A glutamate jutted from a helix of bacterial 3-demethylubiquinone-9 3-methyltransferase, a charge beside a stretch of alanines and methionines. Across this surface lay a helical minibinder of 91 residues. Structures and the effects of each sequence change were computed, not measured.

Target sequence: MTIQKITPFLWYSTEAEEAAAFYAGIFPNSRVVRVTAVSGTGGTRMVEFELFGQPFIAMSHPRTETFNHAISLMINCGDQAELDRYWSALLEYGGSADGCGWVRDRYGVSWQIVPDELIPMMADRDEVKAARVAAAMMQMTKFDVAALKAAYAGTAG

Starting binder: MEEEEEEEEEEEEKALKEFFRMLVKIANSSGSIEDAKKQLKELYEEISKDKKFSEAIKAFLKNLLDANEPAFMMFLWLLRIRFYRIREDSR

Folding the sequences together gives this model.
């Protein structure tokens, strides 16, 4: 694994290898690179993995801290099919949704599954178009690209 | 008949635009989640008294006030990004 200036380091209680394999099965260009048992630590495991070709490290070690919404991983999706795939997979087996594209996986990690088009639509100089998109998104749990586009165009019912 | 419908639509769009400007102002002037929610509650009371704002606008603001913290912060972030980007373009 190539050493990066910034490498996300995720601390799990026991699930680091399981979680890394789970994510690698969902996201393209993703894989578990190496699992290392750290000597002298009573079973600490380090998992080097890649998501979307980017290096990550996960650690399994007893902890009192848990994941929360203060940190999240945002995935920018190019179309509805990609968005649906990641959304459904992250929710599976005990995940939960928090609205406006937020999903928490079964390990407690927070993800934001966001369409590429959202920010440009919200930043449009036409305030009415941006306001309609804002109103539509506020009612969404999973983002619906067609519904956002319809709101943007003024053709939503 | 058609002219009355077009004028009504223009009035609705004008009200939505005014409402959205107030939301953007709150998002960019608030110093905390608590402050933002306080200002949004005051806005809700003001909007509820004014007939030019539709029930859809009132429902939108109610949904925002009832949103959990991640959803609420996502919305504020998008409003702040919009403000920043439009300001850069305008010089």
């Amino acid at each position: 694994m190539t050493i990066q200036k910034i490498t996300p380091f995720l601390w799990y209680s026991t699930e680091a290898e399981e979680a890394a394999a789970f994510y690698a099965g969902i996201f393209p260009n993703s894989r578990v690179v190496r699992v290392t048992a750290v000597s002298g630590t009573g079973g600490t495991r380090m998992v080097e993995f890649e998501l979307f070709g980017q290096p990550f490290i996960a650690m399994s070690h007893p902890r009192t801290e848990t994941f929360n919404h203060a940190i999240s991983l945002m995935i920018n999706c190019g179309d509805q099919a990609e968005l649906d795939r990641y959304w459904s997979a992250l929710l599976e087996y005990g995940g939960s949704a928090d609205g406006c594209g937020w999903v928490r996986d079964r390990y407690g990690v927070s993800w934001q599954i966001v369409p590429d088009e959202l920010i440009p639509m919200m930043a449009d100089r036409d305030e009415v178009k941006a306001a309609r998109v804002a109103a539509a998104m506020m009612q969404m749990t999973k983002f619906d690209v067609a519904a956002l586009k319809a709101a943007y165009a003024g053709t939503a019912g | 008949m058609e002219e009355e419908e077009e004028e009504e639509e223009e009035e609705e769009e004008k009200a939505l635009k005014e409402f959205f400007r107030m939301l953007v102002k709150i998002a960019n002037s608030s110093g905390s989640i608590e402050d933002a929610k306080k200002q949004l509650k005051e806005l809700y009371e003001e909007i509820s008294k004014d007939k030019k704002f539709s029930e859809a606008i009132k429902a939108f603001l109610k949904n925002l006030l009832d949103a959990n913290e991640p959803a609420f912060m996502m919305f504020l972030w998008l409003l702040r990004i919009r403000f920043y980007r439009i300001r850069e373009d305008s010089r």

The glutamate was E127, approached by the binder's first and fourth helices. The fourth also reached along the target to C100 and W102.

## Variant 1: aromatic rings

The binder received K17Y, F20Y and L79M. K17 had rested against the target's E127 and V128, F20 against A130 and A131, and L79 had grazed M122. Predicted affinity decreased sharply, and no reliable pose emerged. Losing a positive charge near E127, or pressing a hydroxyl against alanines, may have been responsible.

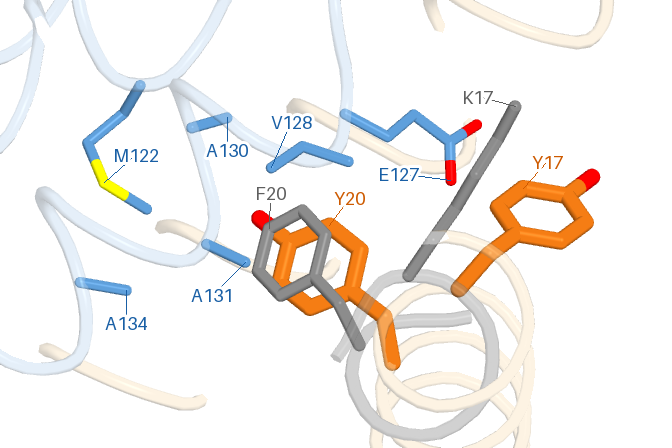
Binder changes F20Y and K17Y near target E127, V128, A130 and A131, with old side chains gray, new ones orange and target residues blue. Dashes in these pictures mark polar contacts in a single prediction; the text goes by what most predictions agree on, which may be fewer bonds.

## Variant 2: the arginines

R21K and R82H replaced binder arginines. R21 had formed a salt bridge with the target's E127, while R82 had hydrogen-bonded to the backbone of M122 and D124 and lain against A123, E127 and A130. The variant came out behind in the prediction, its placement uncertain. Lysine kept the charge but perhaps lacked arginine's reach, though either change could have contributed.

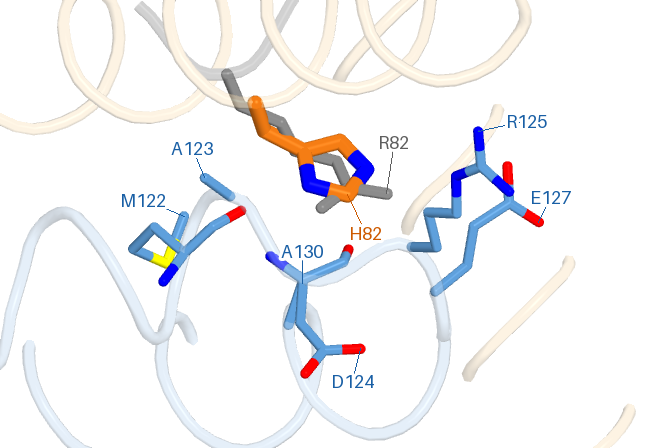
Binder change R82H among target M122, D124, E127 and A130.

## Variant 3: charges on the first helix

E13F and R21E altered the binder's salt bridges to target R132 and E127, respectively; E13 had also touched V128. The variant was predicted to bind far more weakly and had no dependable pose. Phenylalanine could not pair with R132, and the new glutamate probably repelled E127.

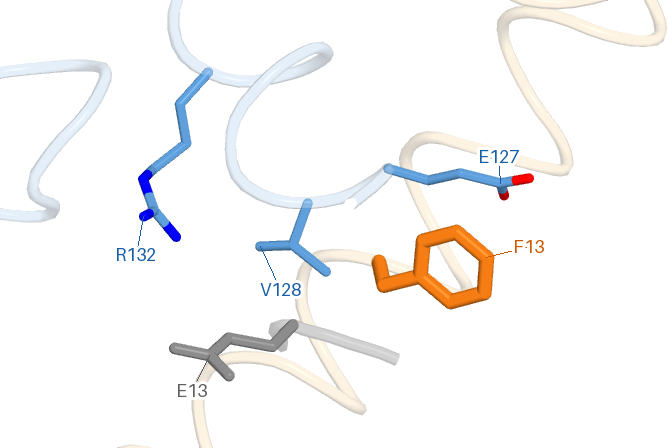
Binder change E13F beside target E127, V128 and R132.

## Variant 4: the fourth helix

R82H was paired with L79A. Binder L79 had only brushed target M122, whose backbone R82 had gripped along with that of D124. Predicted affinity increased greatly, and both changes were carried forward.

H82 kept the hydrogen bond to M122 and lay against E127 and A130, while A79 made no lasting contact. Binder M74 gained target M137 and binder I81 gained I119, although binder F75 lost A134 and M138. The smaller side chains may have let the helix settle differently. Histidine was evidently acceptable here, but neither change was tested alone.

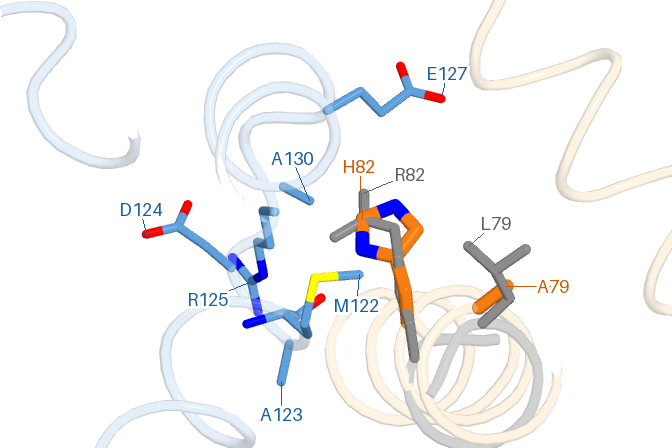
Binder changes R82H and L79A near target M122, D124, E127 and A130.

## Variant 5: the nonpolar patch

L16W and F60I changed binder residues that had covered target A131 and, in F60's case, A134, A135 and M138. Against the best design so far, the variant fell far behind in the prediction, with no trustworthy pose. Tryptophan may have been too bulky, or isoleucine too small to cover this shallow patch.

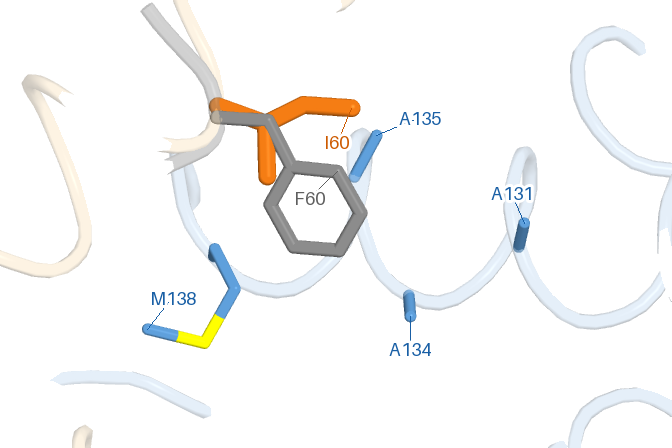
Binder change F60I facing target A131, A134, A135 and M138.

## Variant 6: the turn into the fourth helix

Next came N68H and P70F. Binder N68 had hydrogen-bonded to the backbone of target D98; P70 had nestled against H69 and W102, its backbone hydrogen-bonded to the latter. A large decrease in predicted affinity followed, and the pose was unresolved. Proline suits the start of a helix, and larger rings here plausibly disturbed the geometry of those bonds.

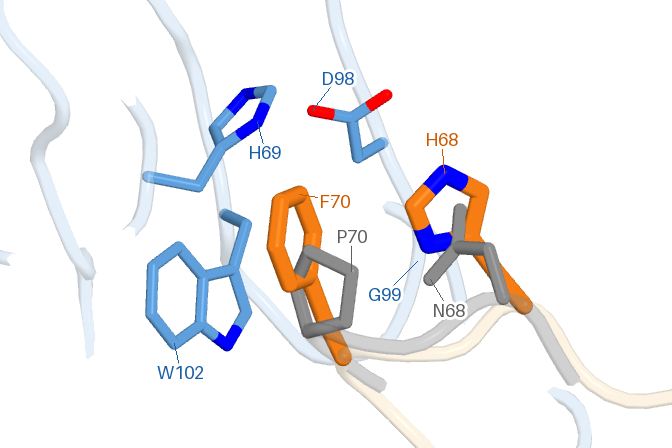
Binder changes P70F and N68H near target H69, D98 and W102.

## Variant 7: a branched side chain

N63H accompanied M74I. Binder N63 had skimmed target M138 and Q139, whereas binder M74 had fitted among C100, V114, M137 and F143. Much weaker binding was predicted, without a settled pose. Methionine's flexible, unbranched chain may have reached where isoleucine could not, although N63H might share the blame.

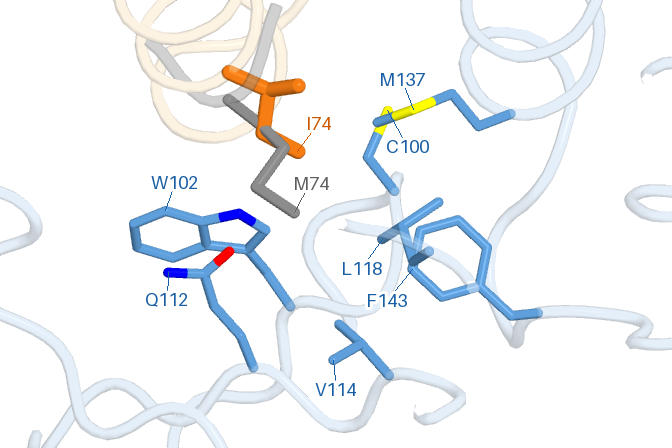
Binder change M74I among target C100, V114, M137 and F143.

## Variant 8: lysine to arginine

The changes were K17R and M73S. Binder K17 had leaned on target E127 and V128, and M73 had no regular partner. This variant came out ahead in the prediction and became the best design so far.

R17 retained those contacts and formed salt bridges with D126 and E127, while binder F20 also met E127. Arginine's broad charged group likely suited the adjacent acids. S73 stayed clear of the target, but an indirect contribution could not be excluded.

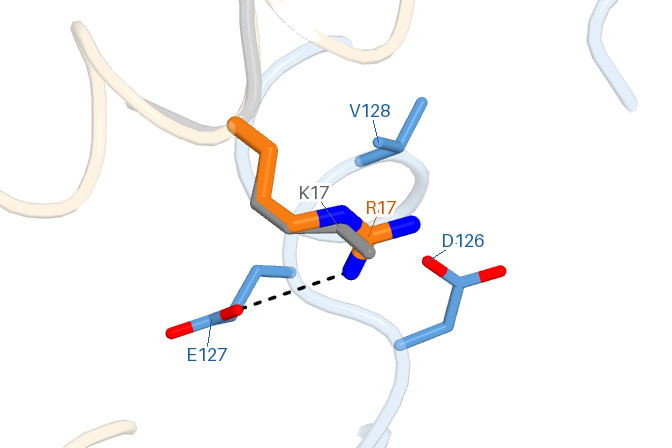
Binder change K17R beside target D126, E127 and V128.

## Variant 9: around the rim

L64V, A71Q and R85E altered binder residues touching target M138, C100 and A123, respectively. Predicted affinity was essentially unchanged, and none was kept. Each new residue retained its partner, Q71 added G99, and binder F75 regained M138. These positions seemed tolerant, unless gains and losses cancelled.

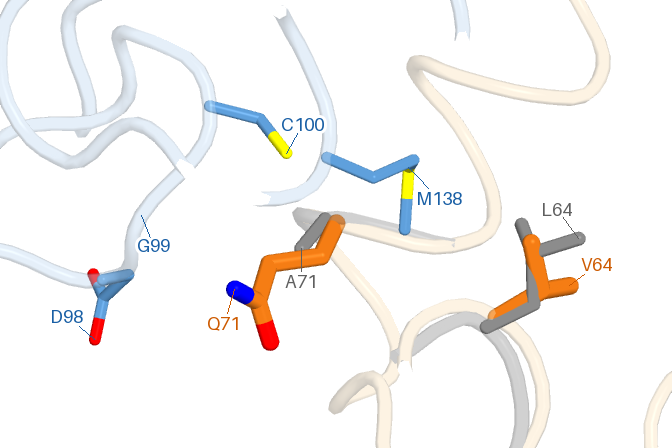
Binder changes A71Q and L64V near target G99, C100 and M138.

## Variant 10: histidine and proline

R17H and M74P replaced the binder arginine paired with target D126 and E127 and the methionine lodged among C100, V114, M137 and F143. The variant was predicted to bind much more weakly and could not be placed with confidence. Histidine is short and mostly uncharged, and proline probably both vacated the pocket and strained the helix.

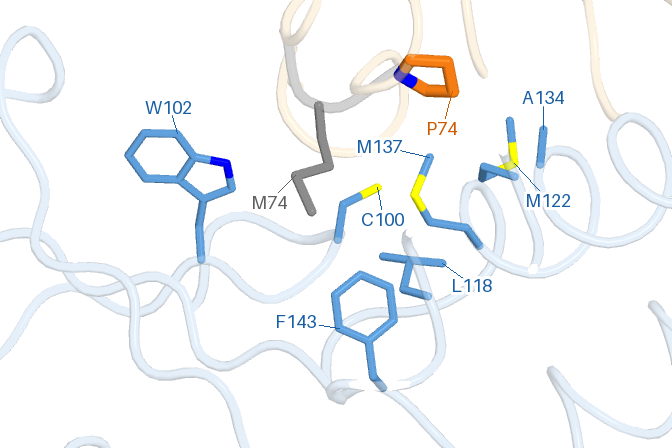
Binder change M74P, laid onto the earlier design's pose, near target C100, M137 and F143.

## Variant 11: lysine and arginine exchanges

R21K, K38R and M74K came together. Binder R21 had paired with target E127, K38 had no persistent contact, and binder M74 had filled the pocket by M137 and F143. Predicted affinity dropped steeply, leaving no credible pose. Burying lysine's charge among nonpolar groups was a likely cost, and R21K had appeared in an earlier setback.

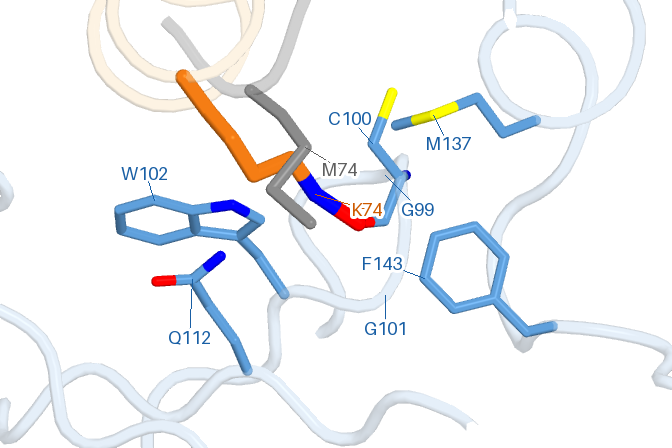
Binder change M74K near target C100, M137 and F143.

## Variant 12: amide and hydroxyl

R17Q was combined with F20Y. Binder R17 had bridged to target D126 and E127, and F20 had lain across E127, A130 and A131. The prediction put this variant far behind, with no clear pose. As in variant 1, loss of charge at position 17 coincided with tyrosine at 20, so their effects remained entangled.

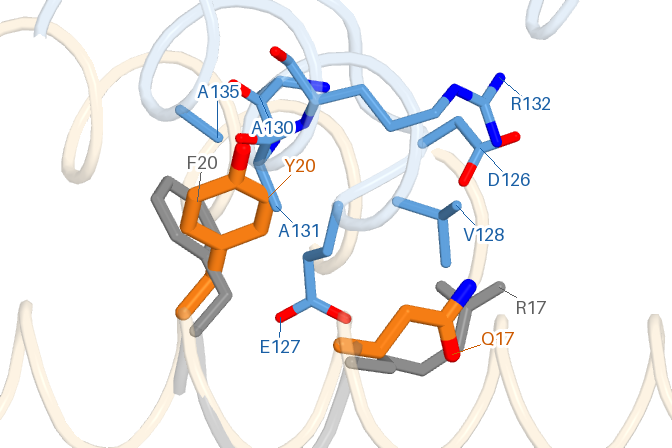
Binder changes F20Y and R17Q, laid onto the earlier design's pose, near target D126, E127, A130 and A131.

## Variant 13: isoleucine and tyrosine

L64I and H82Y changed the binder's contact with target M138 and its hydrogen bonds to the backbone of M122 and, by then, D124 again. Predicted affinity decreased greatly, and the pose was indeterminate. Since valine had been tolerated at 64, suspicion fell on tyrosine, whose long, rigid side chain may not have fitted against that backbone.

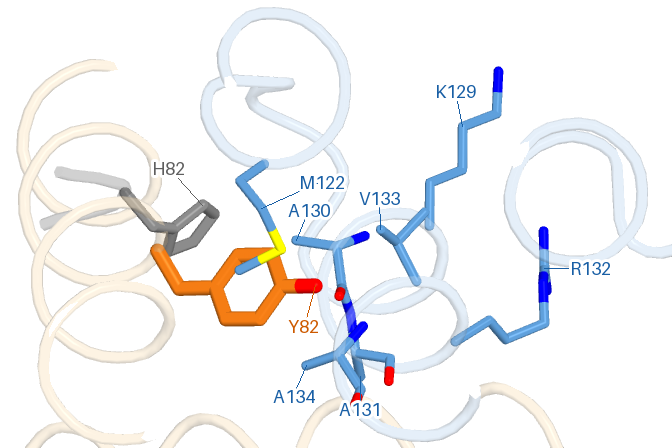
Binder change H82Y, laid onto the earlier design's pose, near target M122, A130 and A134.

## Variant 14: the first and third helices

The binder took E13W, F60L and N63G. E13 had touched target V128, F60 had spanned A134, A135 and M138, and N63 had lightly met M138 and Q139. Far weaker binding was predicted, and no convincing pose remained. Position 60 had again lost its flat ring, though the bulky tryptophan or a helix-loosening glycine could also have mattered.

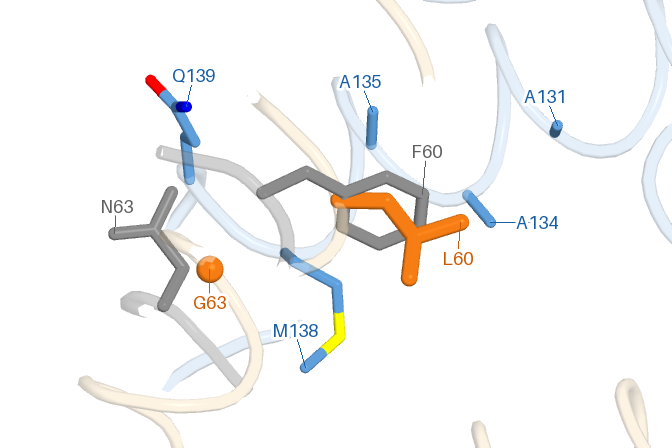
Binder changes F60L and N63G near target A134, A135, M138 and Q139.

## Variant 15: alanine, glutamine and valine

F19A and I86V accompanied A71Q. Binder F19 had made no sustained target contact, A71 had touched C100, and I86 had rested on R125. The variant was predicted to bind more tightly, and all three changes were kept.

Q71 reached G99 as well as C100, V86 only grazed D124 and R125, and A19 remained out of contact. Because Q71 had made the same contacts in variant 9 without a net gain, the contacts alone did not explain the result.

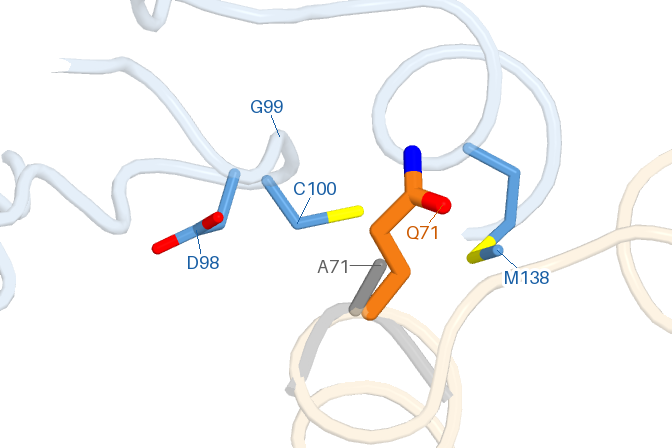
Binder change A71Q beside target D98, G99 and C100.

## What the target favored

Variant 15 was the best overall, far ahead of the start in the prediction and with a confidently modelled interface. It carried K17R, F19A, M73S, A71Q, L79A, R82H and I86V.

Final binder: MEEEEEEEEEEEEKALREAFRMLVKIANSSGSIEDAKKQLKELYEEISKDKKFSEAIKAFLKNLLDANEPQFSMFLWLARIHFYRVREDSR

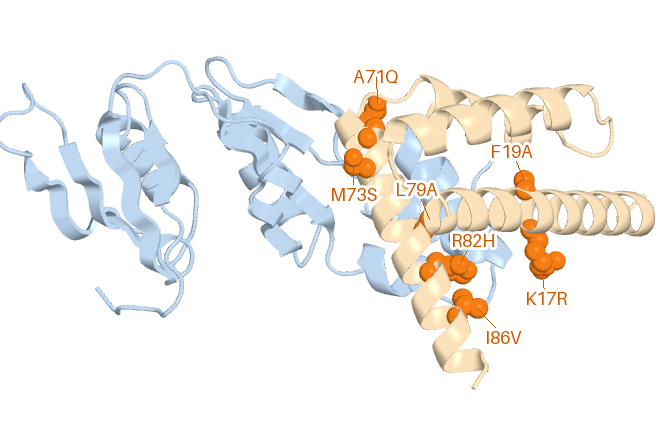
The final complex, with the target pale blue, the binder pale orange and side chains that differ from the start as orange spheres.

The predictions favored arginines at binder positions 17 and 21 against target E127, glutamate at 13 opposite R132, and a compact hydrogen-bonding histidine at 82, alongside alanine at 79. On the nonpolar surface they favored phenylalanines at 20 and 60 over the target's alanines, leucine at 16, and flexible methionine at 74 in the pocket by M137 and F143. Binder N68 and P70 held the far end at D98 and W102, while W77 and L78, never varied, covered the region around target I119 and M122.

Changes came in groups, so the warnings were inferences. The predictions argued against removing positive charge near E127, putting branching, proline or charge at binder position 74, replacing the ring at 60 with an aliphatic chain, and introducing larger rings at 13, 16, 20, 68, 70 or 82.